# Shaping a minibinder against an AraC family regulator

A tryptophan projects from a helix of the target, an AraC family transcriptional regulator from Gracilibacillus, beside a patch of β-strands. An 88-residue minibinder is modelled against this site. The target sequence may represent a single domain of the protein.

Target: MKINLLTSIRTNNFNDDQMMEKIQSMWKEAYQSLEGKSDTVYGVYFDYASDFKGDYSIGVGIEDAEYGRIVIPDQSNYKVFKVASLEEEGILKTWQKIWRLEESGELERGYTVDFEKYLPSGEIEIHIALK

Starting binder: ESLLDRMFDALGRLLASSGGSARPPGPAPGSERALQRLLRELDEVAGDSEDAREAVRMFKITLRFMARFLSAETLERIREAMERILAQ

Computed backbone of the complex, before any changes:
């Protein structure tokens, strides 16, 4: 699978005071590019300098076999987390589960390309690259 | 200026005034509930209009993407701001 990024930013979870403003601006730009389209939308985490403590890039994109720059090989080793729409199983608790599994060693993250997949149906998946 | 532009701009102003945290501690207590309440309010405003539902879809994705970096207090402030915009 290849993803074409409509917009992207570079950030760090712990030392970028403008992180949230950058993310808001990134998504605003993306929605303007996608006006009127019902495509699956990808939030992509890529170009990790190290792990979640290091610098990394965030992008918003759509699948594009011809012009996509983010490559996710069909044989990729991923853990897929399906996000429930119910309060107790929402996206925040899904990320909390991912972080707890990583902290415990049960999830060995590769830090290649991770992504959130937002289907037109409203279904959401978080795909975490494994070592 | 579209409704979505006003919503995104209000979000940007609120995030600037809240002082973005460089060290997210993970979801705070009540954050999931605050997020789901906001998402439901957006769906209610969109109603049965397919155009309106599609228009708010990107804003809902944005909120879901950002929420793990936000406190429950900030999410509630966002909800209040959106409620005022949507009541117009």
């Amino acid at each position: 699978m290849k993803i074409n990024l409509l917009t992207s930013i570079r950030t760090n979870n712990f030392n970028d005071d403008q992180m949230m403003e950058k993310i808001q601006s990134m998504w605003k730009e993306a929605y303007q590019s996608l006006e009127g389209k019902s495509d699956t939308v990808y939030g992509v985490y890529f170009d990790y300098a190290s792990d979640f403590k290091g610098d990394y890039s965030i992008g918003v994109g759509i699948e594009d076999a011809e012009y996509g720059r983010i490559v996710i090989p069909d044989q990729s080793n991923y853990k897929v987390f399906k996000v429930a729409s119910l309060e107790e199983e929402g996206i925040l608790k899904t990320w909390q589960k991912i972080w707890r599994l990583e902290e415990s060693g049960e999830l060995e993250r590769g830090y290649t390309v991770d992504f959130e997949k937002y289907l037109p149906s409203g279904e959401i998946e978080i795909h975490i690259a494994l070592k | 200026e579209s409704l979505l532009d006003r919503m995104f701009d209000a979000l940007g102003r609120l995030l600037a005034s809240s002082g973005g945290s460089a060290r997210p501690p993970g979801p705070a207590p009540g954050s999931e509930r605050a997020l789901q309440r906001l998402l439901r309010e957006l769906d209610e405003v969109a109603g049965d209009s397919e155009d309106a539902r599609e228009a708010v879809r990107m804003f809902k994705i944005t909120l879901r993407f950002m929420a793990r970096f936000l406190s429950a207090e900030t999410l509630e402030r966002i909800r209040e701001a959106m409620e005022r915009i949507l009541a117009q």

The tryptophan is target Trp27. The binder's third helix lies against it and the neighboring strands, its first helix runs along target Gln24, Lys28 and Tyr31, and its second meets the region around target Leu92.

Structures and outcomes are computed, not measured, with each change judged from the predicted interface. Every mutant is compared with the parent, the best design up to that point. Substitutions are always in the binder.

## 1. Phenylalanine 65 to glycine

Changing phenylalanine 65 to glycine is predicted to destabilize the complex. In the parent, this third-helix ring fills a pocket lined by target Ile23, Trp27, Gly43, Tyr45, Ile58 and Glu116. Glycine only grazes the site, probably leaving a cavity, and is also a poor helix former.

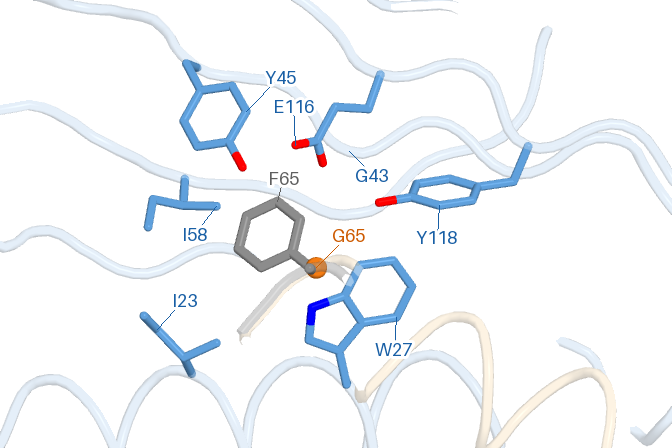
Phenylalanine 65 to glycine near target Ile23, Trp27 and Tyr45, with the old side chain gray, the new residue orange and the target's residues blue. Throughout, dashed lines are the polar contacts of just the one model drawn; the discussion ignores those that don't recur across predictions.

## 2. Phenylalanine 8 to isoleucine, arginine 57 to valine

With phenylalanine 8 changed to isoleucine and arginine 57 to valine, the mutant underperforms badly in silico. On the first helix, Ile8 still meets target Gln24, Lys28 and Tyr31 but misses Trp27. On the third, Val57 cannot make arginine's hydrogen bonds to the backbone of target Asp39 and Tyr118. Either loss could be responsible.

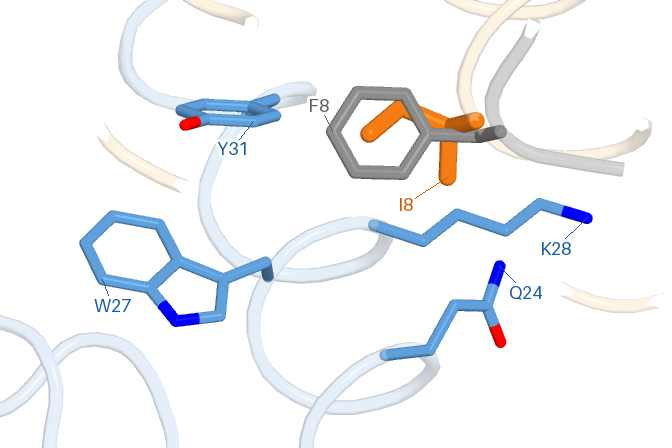
Phenylalanine 8 to isoleucine beside target Gln24, Trp27, Lys28 and Tyr31.

## 3. Glutamate 32 to aspartate, arginine 57 to tyrosine

Glutamate 32 to aspartate, paired with arginine 57 to tyrosine, underperforms in silico. From the second helix, Glu32 hydrogen-bonds to the backbone of target Leu92 and Lys93. Aspartate, one carbon shorter, touches both residues without making these bonds. Tyr57 also gives up arginine's backbone bonds, so the two effects cannot be separated.

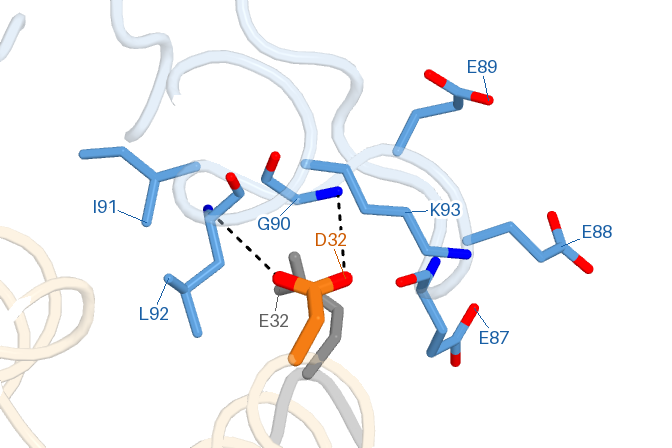
Glutamate 32 to aspartate near target Gly90, Leu92 and Lys93.

## 4. Glutamate 32 to arginine, leucine 35 to valine

Substituting glutamate 32 to arginine and leucine 35 to valine is predicted to destabilize the complex severely. Both original residues rest against target Leu92. The mutant cannot be placed reliably, so its contacts are unknown. Arginine may be unable to stand in for a hydrogen-bond acceptor, and valine shortens a hydrophobic side chain.

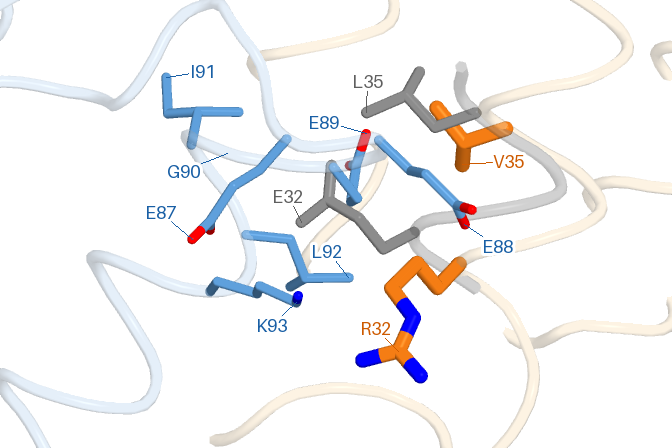
Glutamate 32 to arginine and leucine 35 to valine, with target Glu87 through Lys93.

## 5. Leucine 35 to isoleucine, arginine 57 to glycine

The mutant combining leucine 35 to isoleucine with arginine 57 to glycine underperforms by a wide margin in silico. Again, no dependable binding mode emerges. Glycine removes the side chain that bonds to the target backbone, while isoleucine reshapes the one facing target Leu92. Both suit helices less well than the residues they replace, which may contribute.

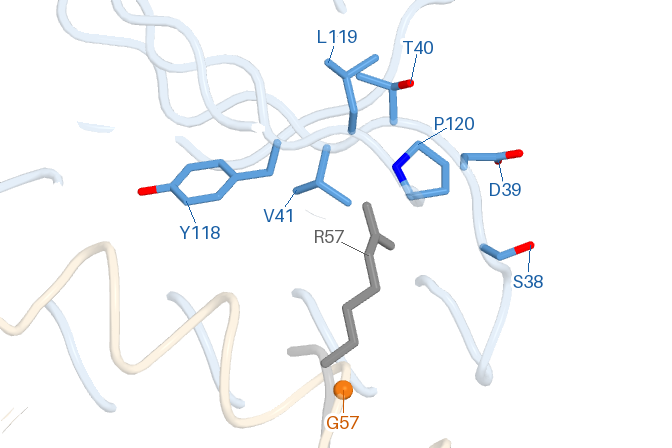
Arginine 57 to glycine near target Asp39 and Tyr118.

## 6. Arginine 68 to isoleucine

Arginine 68 to isoleucine leaves predicted stability about the same. The third-helix arginine hydrogen-bonds to target Tyr45, forms a salt bridge with Glu116 and lies against Trp95 and Trp99. Isoleucine loses the polar interactions but keeps both tryptophans and adds target Leu92. Nonpolar packing apparently compensates. With no gain, the parent is retained.

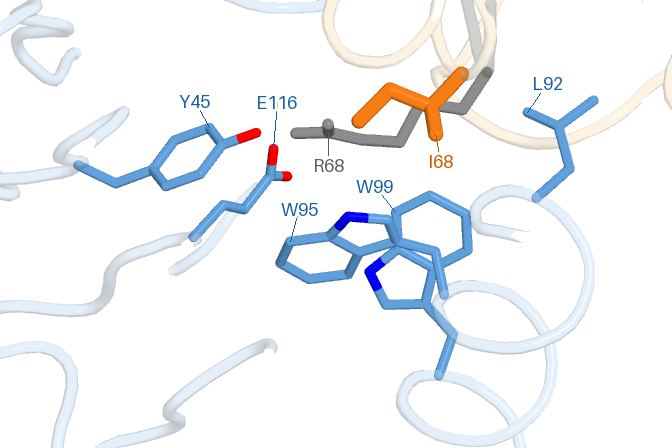
Arginine 68 to isoleucine among target Tyr45, Leu92, Trp95, Trp99 and Glu116.

## 7. Glycine 26 to asparagine, threonine 62 to valine

Together, glycine 26 to asparagine and threonine 62 to valine are predicted to stabilize the complex. In the loop after the first helix, Asn26 settles against target Trp99, which glycine only brushes, and binder Pro25 gains contact with target Asn13 and Trp99. On the third helix, Val62 touches target Trp27 as threonine does, but with a methyl replacing the hydroxyl, plausibly a better match for the ring. Both substitutions pass into the new parent.

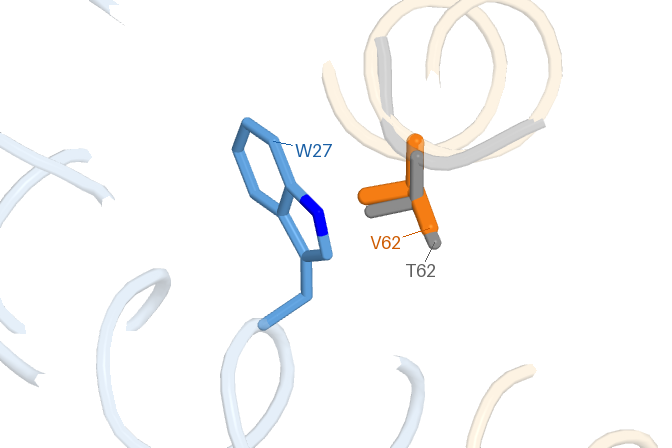
Threonine 62 to valine against target Trp27.

## 8. Phenylalanine 65 to leucine

A large destabilization is predicted for phenylalanine 65 to leucine. Leucine keeps its packing against target Trp27 but loses the rest of the pocket, including Tyr45 and Ile58. Hydrophobicity alone seems insufficient in this binding orientation. The contacts do not explain why the penalty appears greater than for glycine in the earlier parent.

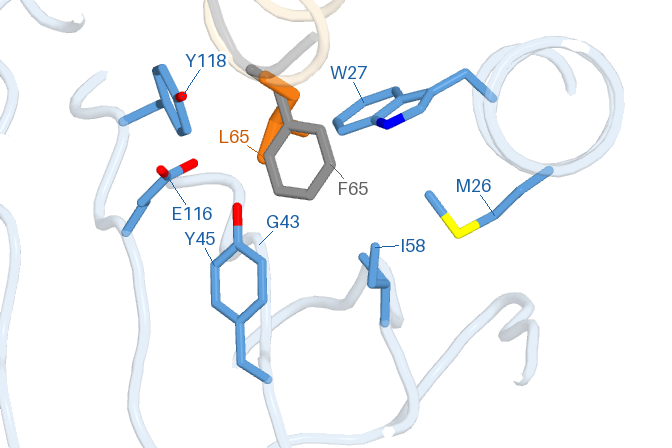
Phenylalanine 65 to leucine near target Trp27, Tyr45 and Ile58.

## 9. Leucine 4 to valine, phenylalanine 65 to leucine

When leucine 4 to valine accompanies phenylalanine 65 to leucine, the mutant matches the parent in silico. Val4, on the first helix, still touches target Tyr31, but the binder shifts. Leu65 now reaches target Gly43, Tyr45 and Ile58, and binder Met7 meets target Trp27. The rearrangement may offset the missing ring, showing how a substitution's effect can depend on context. Neither change is kept.

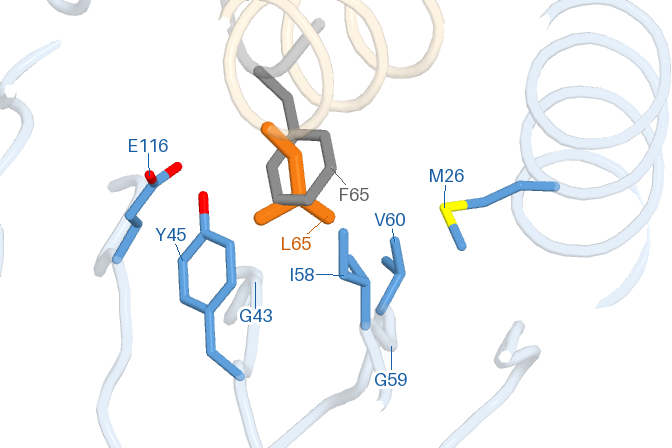
Phenylalanine 65 to leucine beside target Gly43, Tyr45 and Ile58.

## 10. Leucine 11 to phenylalanine, alanine 67 to isoleucine

Leucine 11 to phenylalanine with alanine 67 to isoleucine is predicted to destabilize the complex greatly. The larger side chains keep their partners, target Gln24 for position 11 on the first helix and target Leu92 for position 67 on the third. However, binder Glu32 and Leu35 lose their packing on that leucine. Added bulk may displace the second helix, though neither substitution is tested alone.

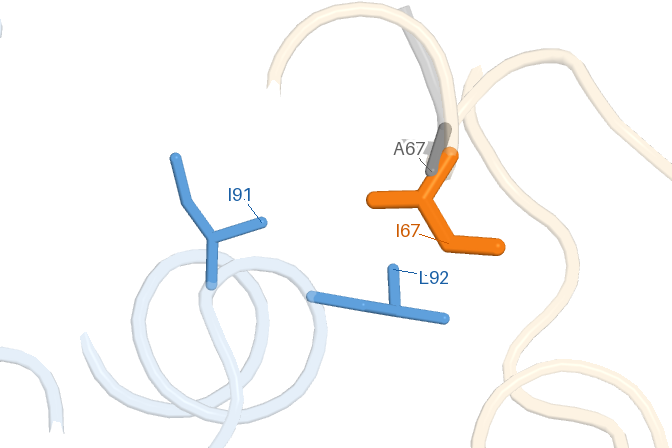
Alanine 67 to isoleucine next to target Ile91 and Leu92.

## 11. Aspartate 5 to arginine, asparagine 26 to glycine

Changing aspartate 5 to arginine and asparagine 26 to glycine has little predicted effect. Arg5, on the first helix, trades a hydrogen bond to target Tyr31 for contact with the like-charged Lys28, while Gly26 gives up the packing on target Trp99. Unless the changes offset each other, neither original contact is essential. The parent keeps Asp5 and Asn26.

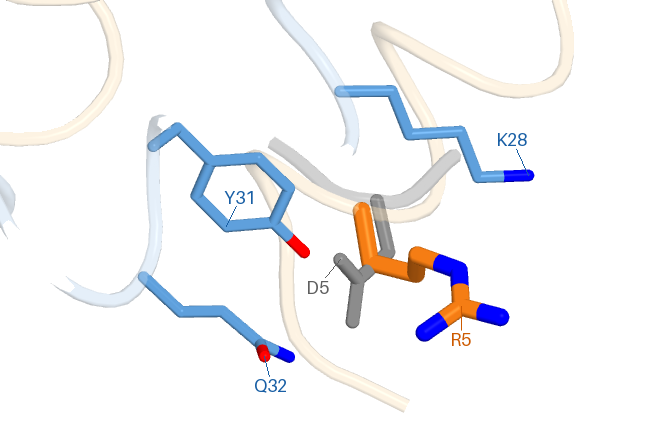
Aspartate 5 to arginine near target Lys28, Tyr31 and Gln32.

## 12. Serine 21 to threonine, alanine 67 to glutamate

The mutant carrying serine 21 to threonine and alanine 67 to glutamate underperforms in silico. Loop position 21 only skims target Asp17 in either form. Glu67 puts a charge against hydrophobic target Leu92, and binder Glu32 loses its backbone bond to that residue, although it gains a salt bridge with target Lys93. As with isoleucine, a larger residue at 67 may crowd the site.

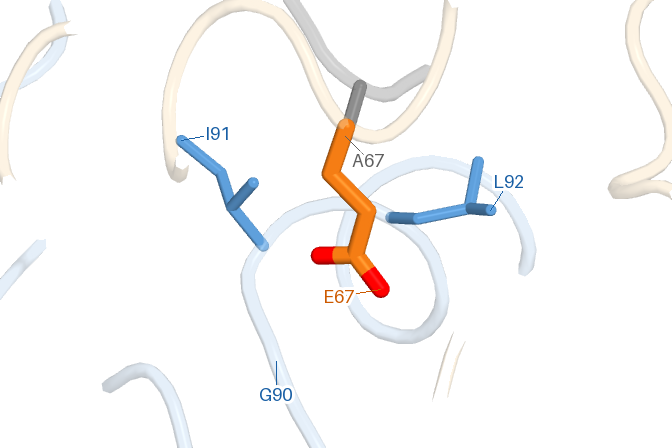
Alanine 67 to glutamate beside target Gly90, Ile91 and Leu92.

## 13. Phenylalanine 65 to glutamine

For phenylalanine 65 to glutamine, the prediction is a destabilized complex. Glutamine touches and hydrogen-bonds to target Trp27 but abandons the strand residues, including Tyr45 and Ile58. The new bond apparently cannot repay the loss of broad aromatic packing.

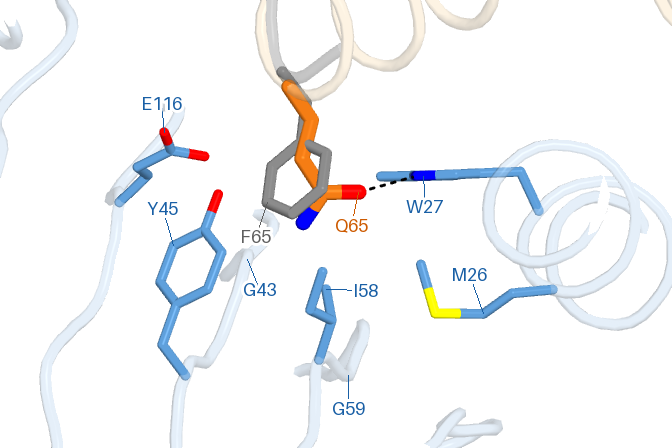
Phenylalanine 65 to glutamine near target Trp27, Tyr45 and Ile58.

## 14. Leucine 4 to tyrosine

Leucine 4 to tyrosine underperforms in silico. Tyr4 still lies against target Tyr31, but binder Asp5 loses its hydrogen bond to that residue and binder Phe8 its packing. The bulkier ring seems to disturb its neighbors, whereas the smaller valine is accommodated in the shifted ninth mutant.

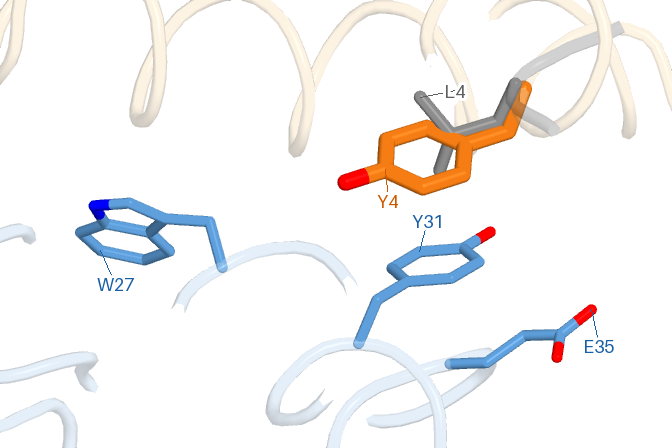
Leucine 4 to tyrosine near target Trp27, Tyr31 and Glu35.

## 15. Phenylalanine 8 to alanine, arginine 64 to phenylalanine

Combining phenylalanine 8 to alanine with arginine 64 to phenylalanine is predicted to destabilize the complex sharply. Ala8 keeps a backbone bond to target Gln24 and contact with Tyr31, but loses Trp27 and Lys28. On the third helix, Phe64 retains arginine's partners, target Ile91, Tyr118 and Ile124. This echoes the isoleucine mutant at position 8, although both carry a second substitution.

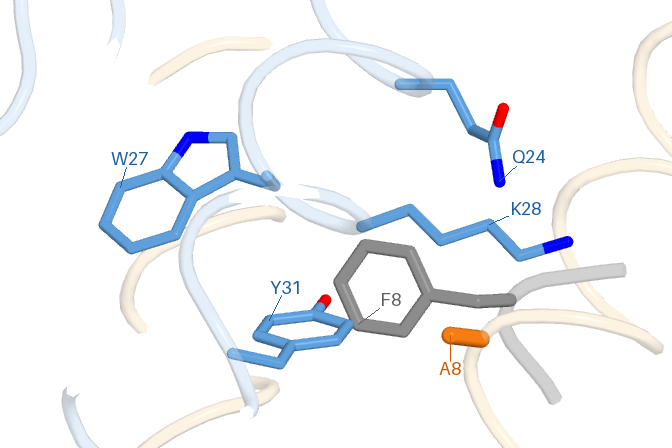
Phenylalanine 8 to alanine beside target Gln24, Trp27, Lys28 and Tyr31.

## 16. Methionine 58 to lysine

With methionine 58 changed to lysine, the mutant outperforms the parent in silico. This third-helix position keeps its contact with target Tyr31 and loses Leu34, while binder Met66 regains contact with target Met20. Lysine can lay its carbon chain on a ring and leave its charge in water, but the contacts offer no clear explanation for the gain. Lys58 is carried forward.

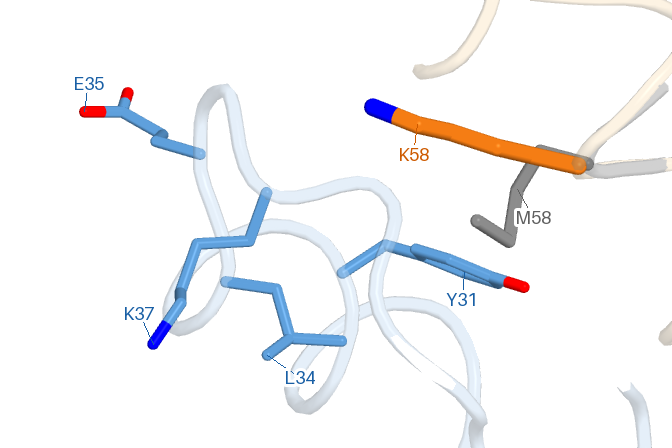
Methionine 58 to lysine near target Tyr31, Leu34, Glu35 and Lys37.

## 17. Isoleucine 61 to threonine, leucine 70 to lysine

Isoleucine 61 to threonine plus leucine 70 to lysine underperforms heavily in silico. Thr61 still sits against target Trp27 and Tyr118, and Lys70, just past the third helix, still meets target Met20. Binder Leu35 loses target Leu92. Each substitution brings a polar group to a largely nonpolar surface, so the cost of shedding water is a plausible cause.

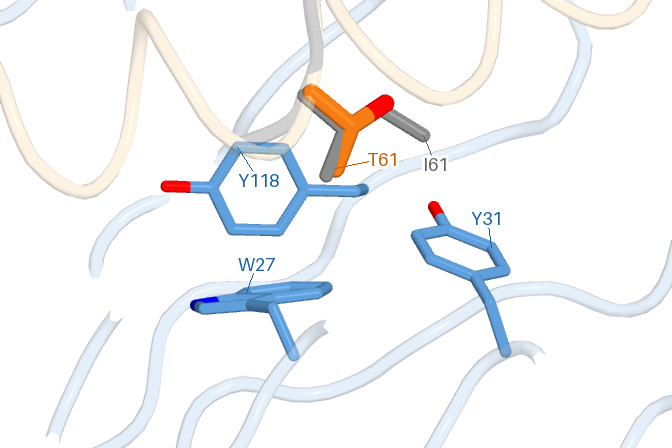
Isoleucine 61 to threonine among target Trp27, Tyr31 and Tyr118.

## 18. Alanine 16 to arginine, alanine 22 to isoleucine

Changing alanine 16 to arginine and alanine 22 to isoleucine is predicted to stabilize the complex. Both alanines make only glancing contact in the parent. Arg16, on the first helix, now lies against the oppositely charged target Glu21, and loop residue Ile22 covers target Phe14 and Asp17. The added surface may outweigh the loss of binder Arg68's salt bridge to target Glu116. Both substitutions are kept, with the credit undivided.

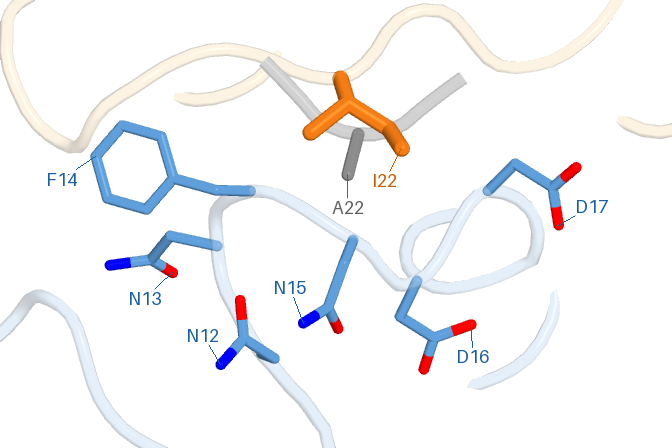
Alanine 22 to isoleucine beside target Phe14 and Asp17.

## The final design

This last mutant is the best overall. It carries Arg16, Ile22, Asn26, Lys58 and Val62, far outperforms the starting binder in silico, and has a confidently predicted interface.

Final binder: ESLLDRMFDALGRLLRSSGGSIRPPNPAPGSERALQRLLRELDEVAGDSEDAREAVRKFKIVLRFMARFLSAETLERIREAMERILAQ

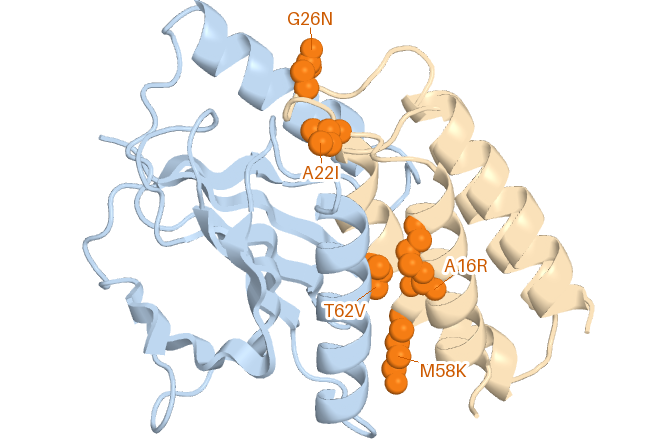
The whole final complex, with the target pale blue, the binder pale orange and side chains that differ from the start as orange spheres.

## What this target wants from a binder

The predictions favor a nonpolar core around target Trp27. Phenylalanine at binder position 65 is the best-supported choice, spanning the pocket from that tryptophan to the strands. Its replacements all underperform unless the binder shifts. Paired substitutions also suggest keeping an aromatic ring at 8 and hydrophobic side chains at 61 and 70, while valine suits 62.

Around target Leu92, the models favor glutamate at binder position 32, leucine at 35 and a small residue at 67. Arginine at 57 is a more tentative preference, since it is never replaced alone and makes no steady contact in the final model. Position 68 accepts either arginine or isoleucine.

At the rim, the predictions favor lysine at binder position 58 and the combination of arginine at 16 and isoleucine at 22, facing target Glu21 and Phe14. They argue against hollowing out the aromatic core, putting polar groups on its hydrophobic contacts, or adding bulk at binder positions 4, 11 and 67, where it may displace neighboring side chains.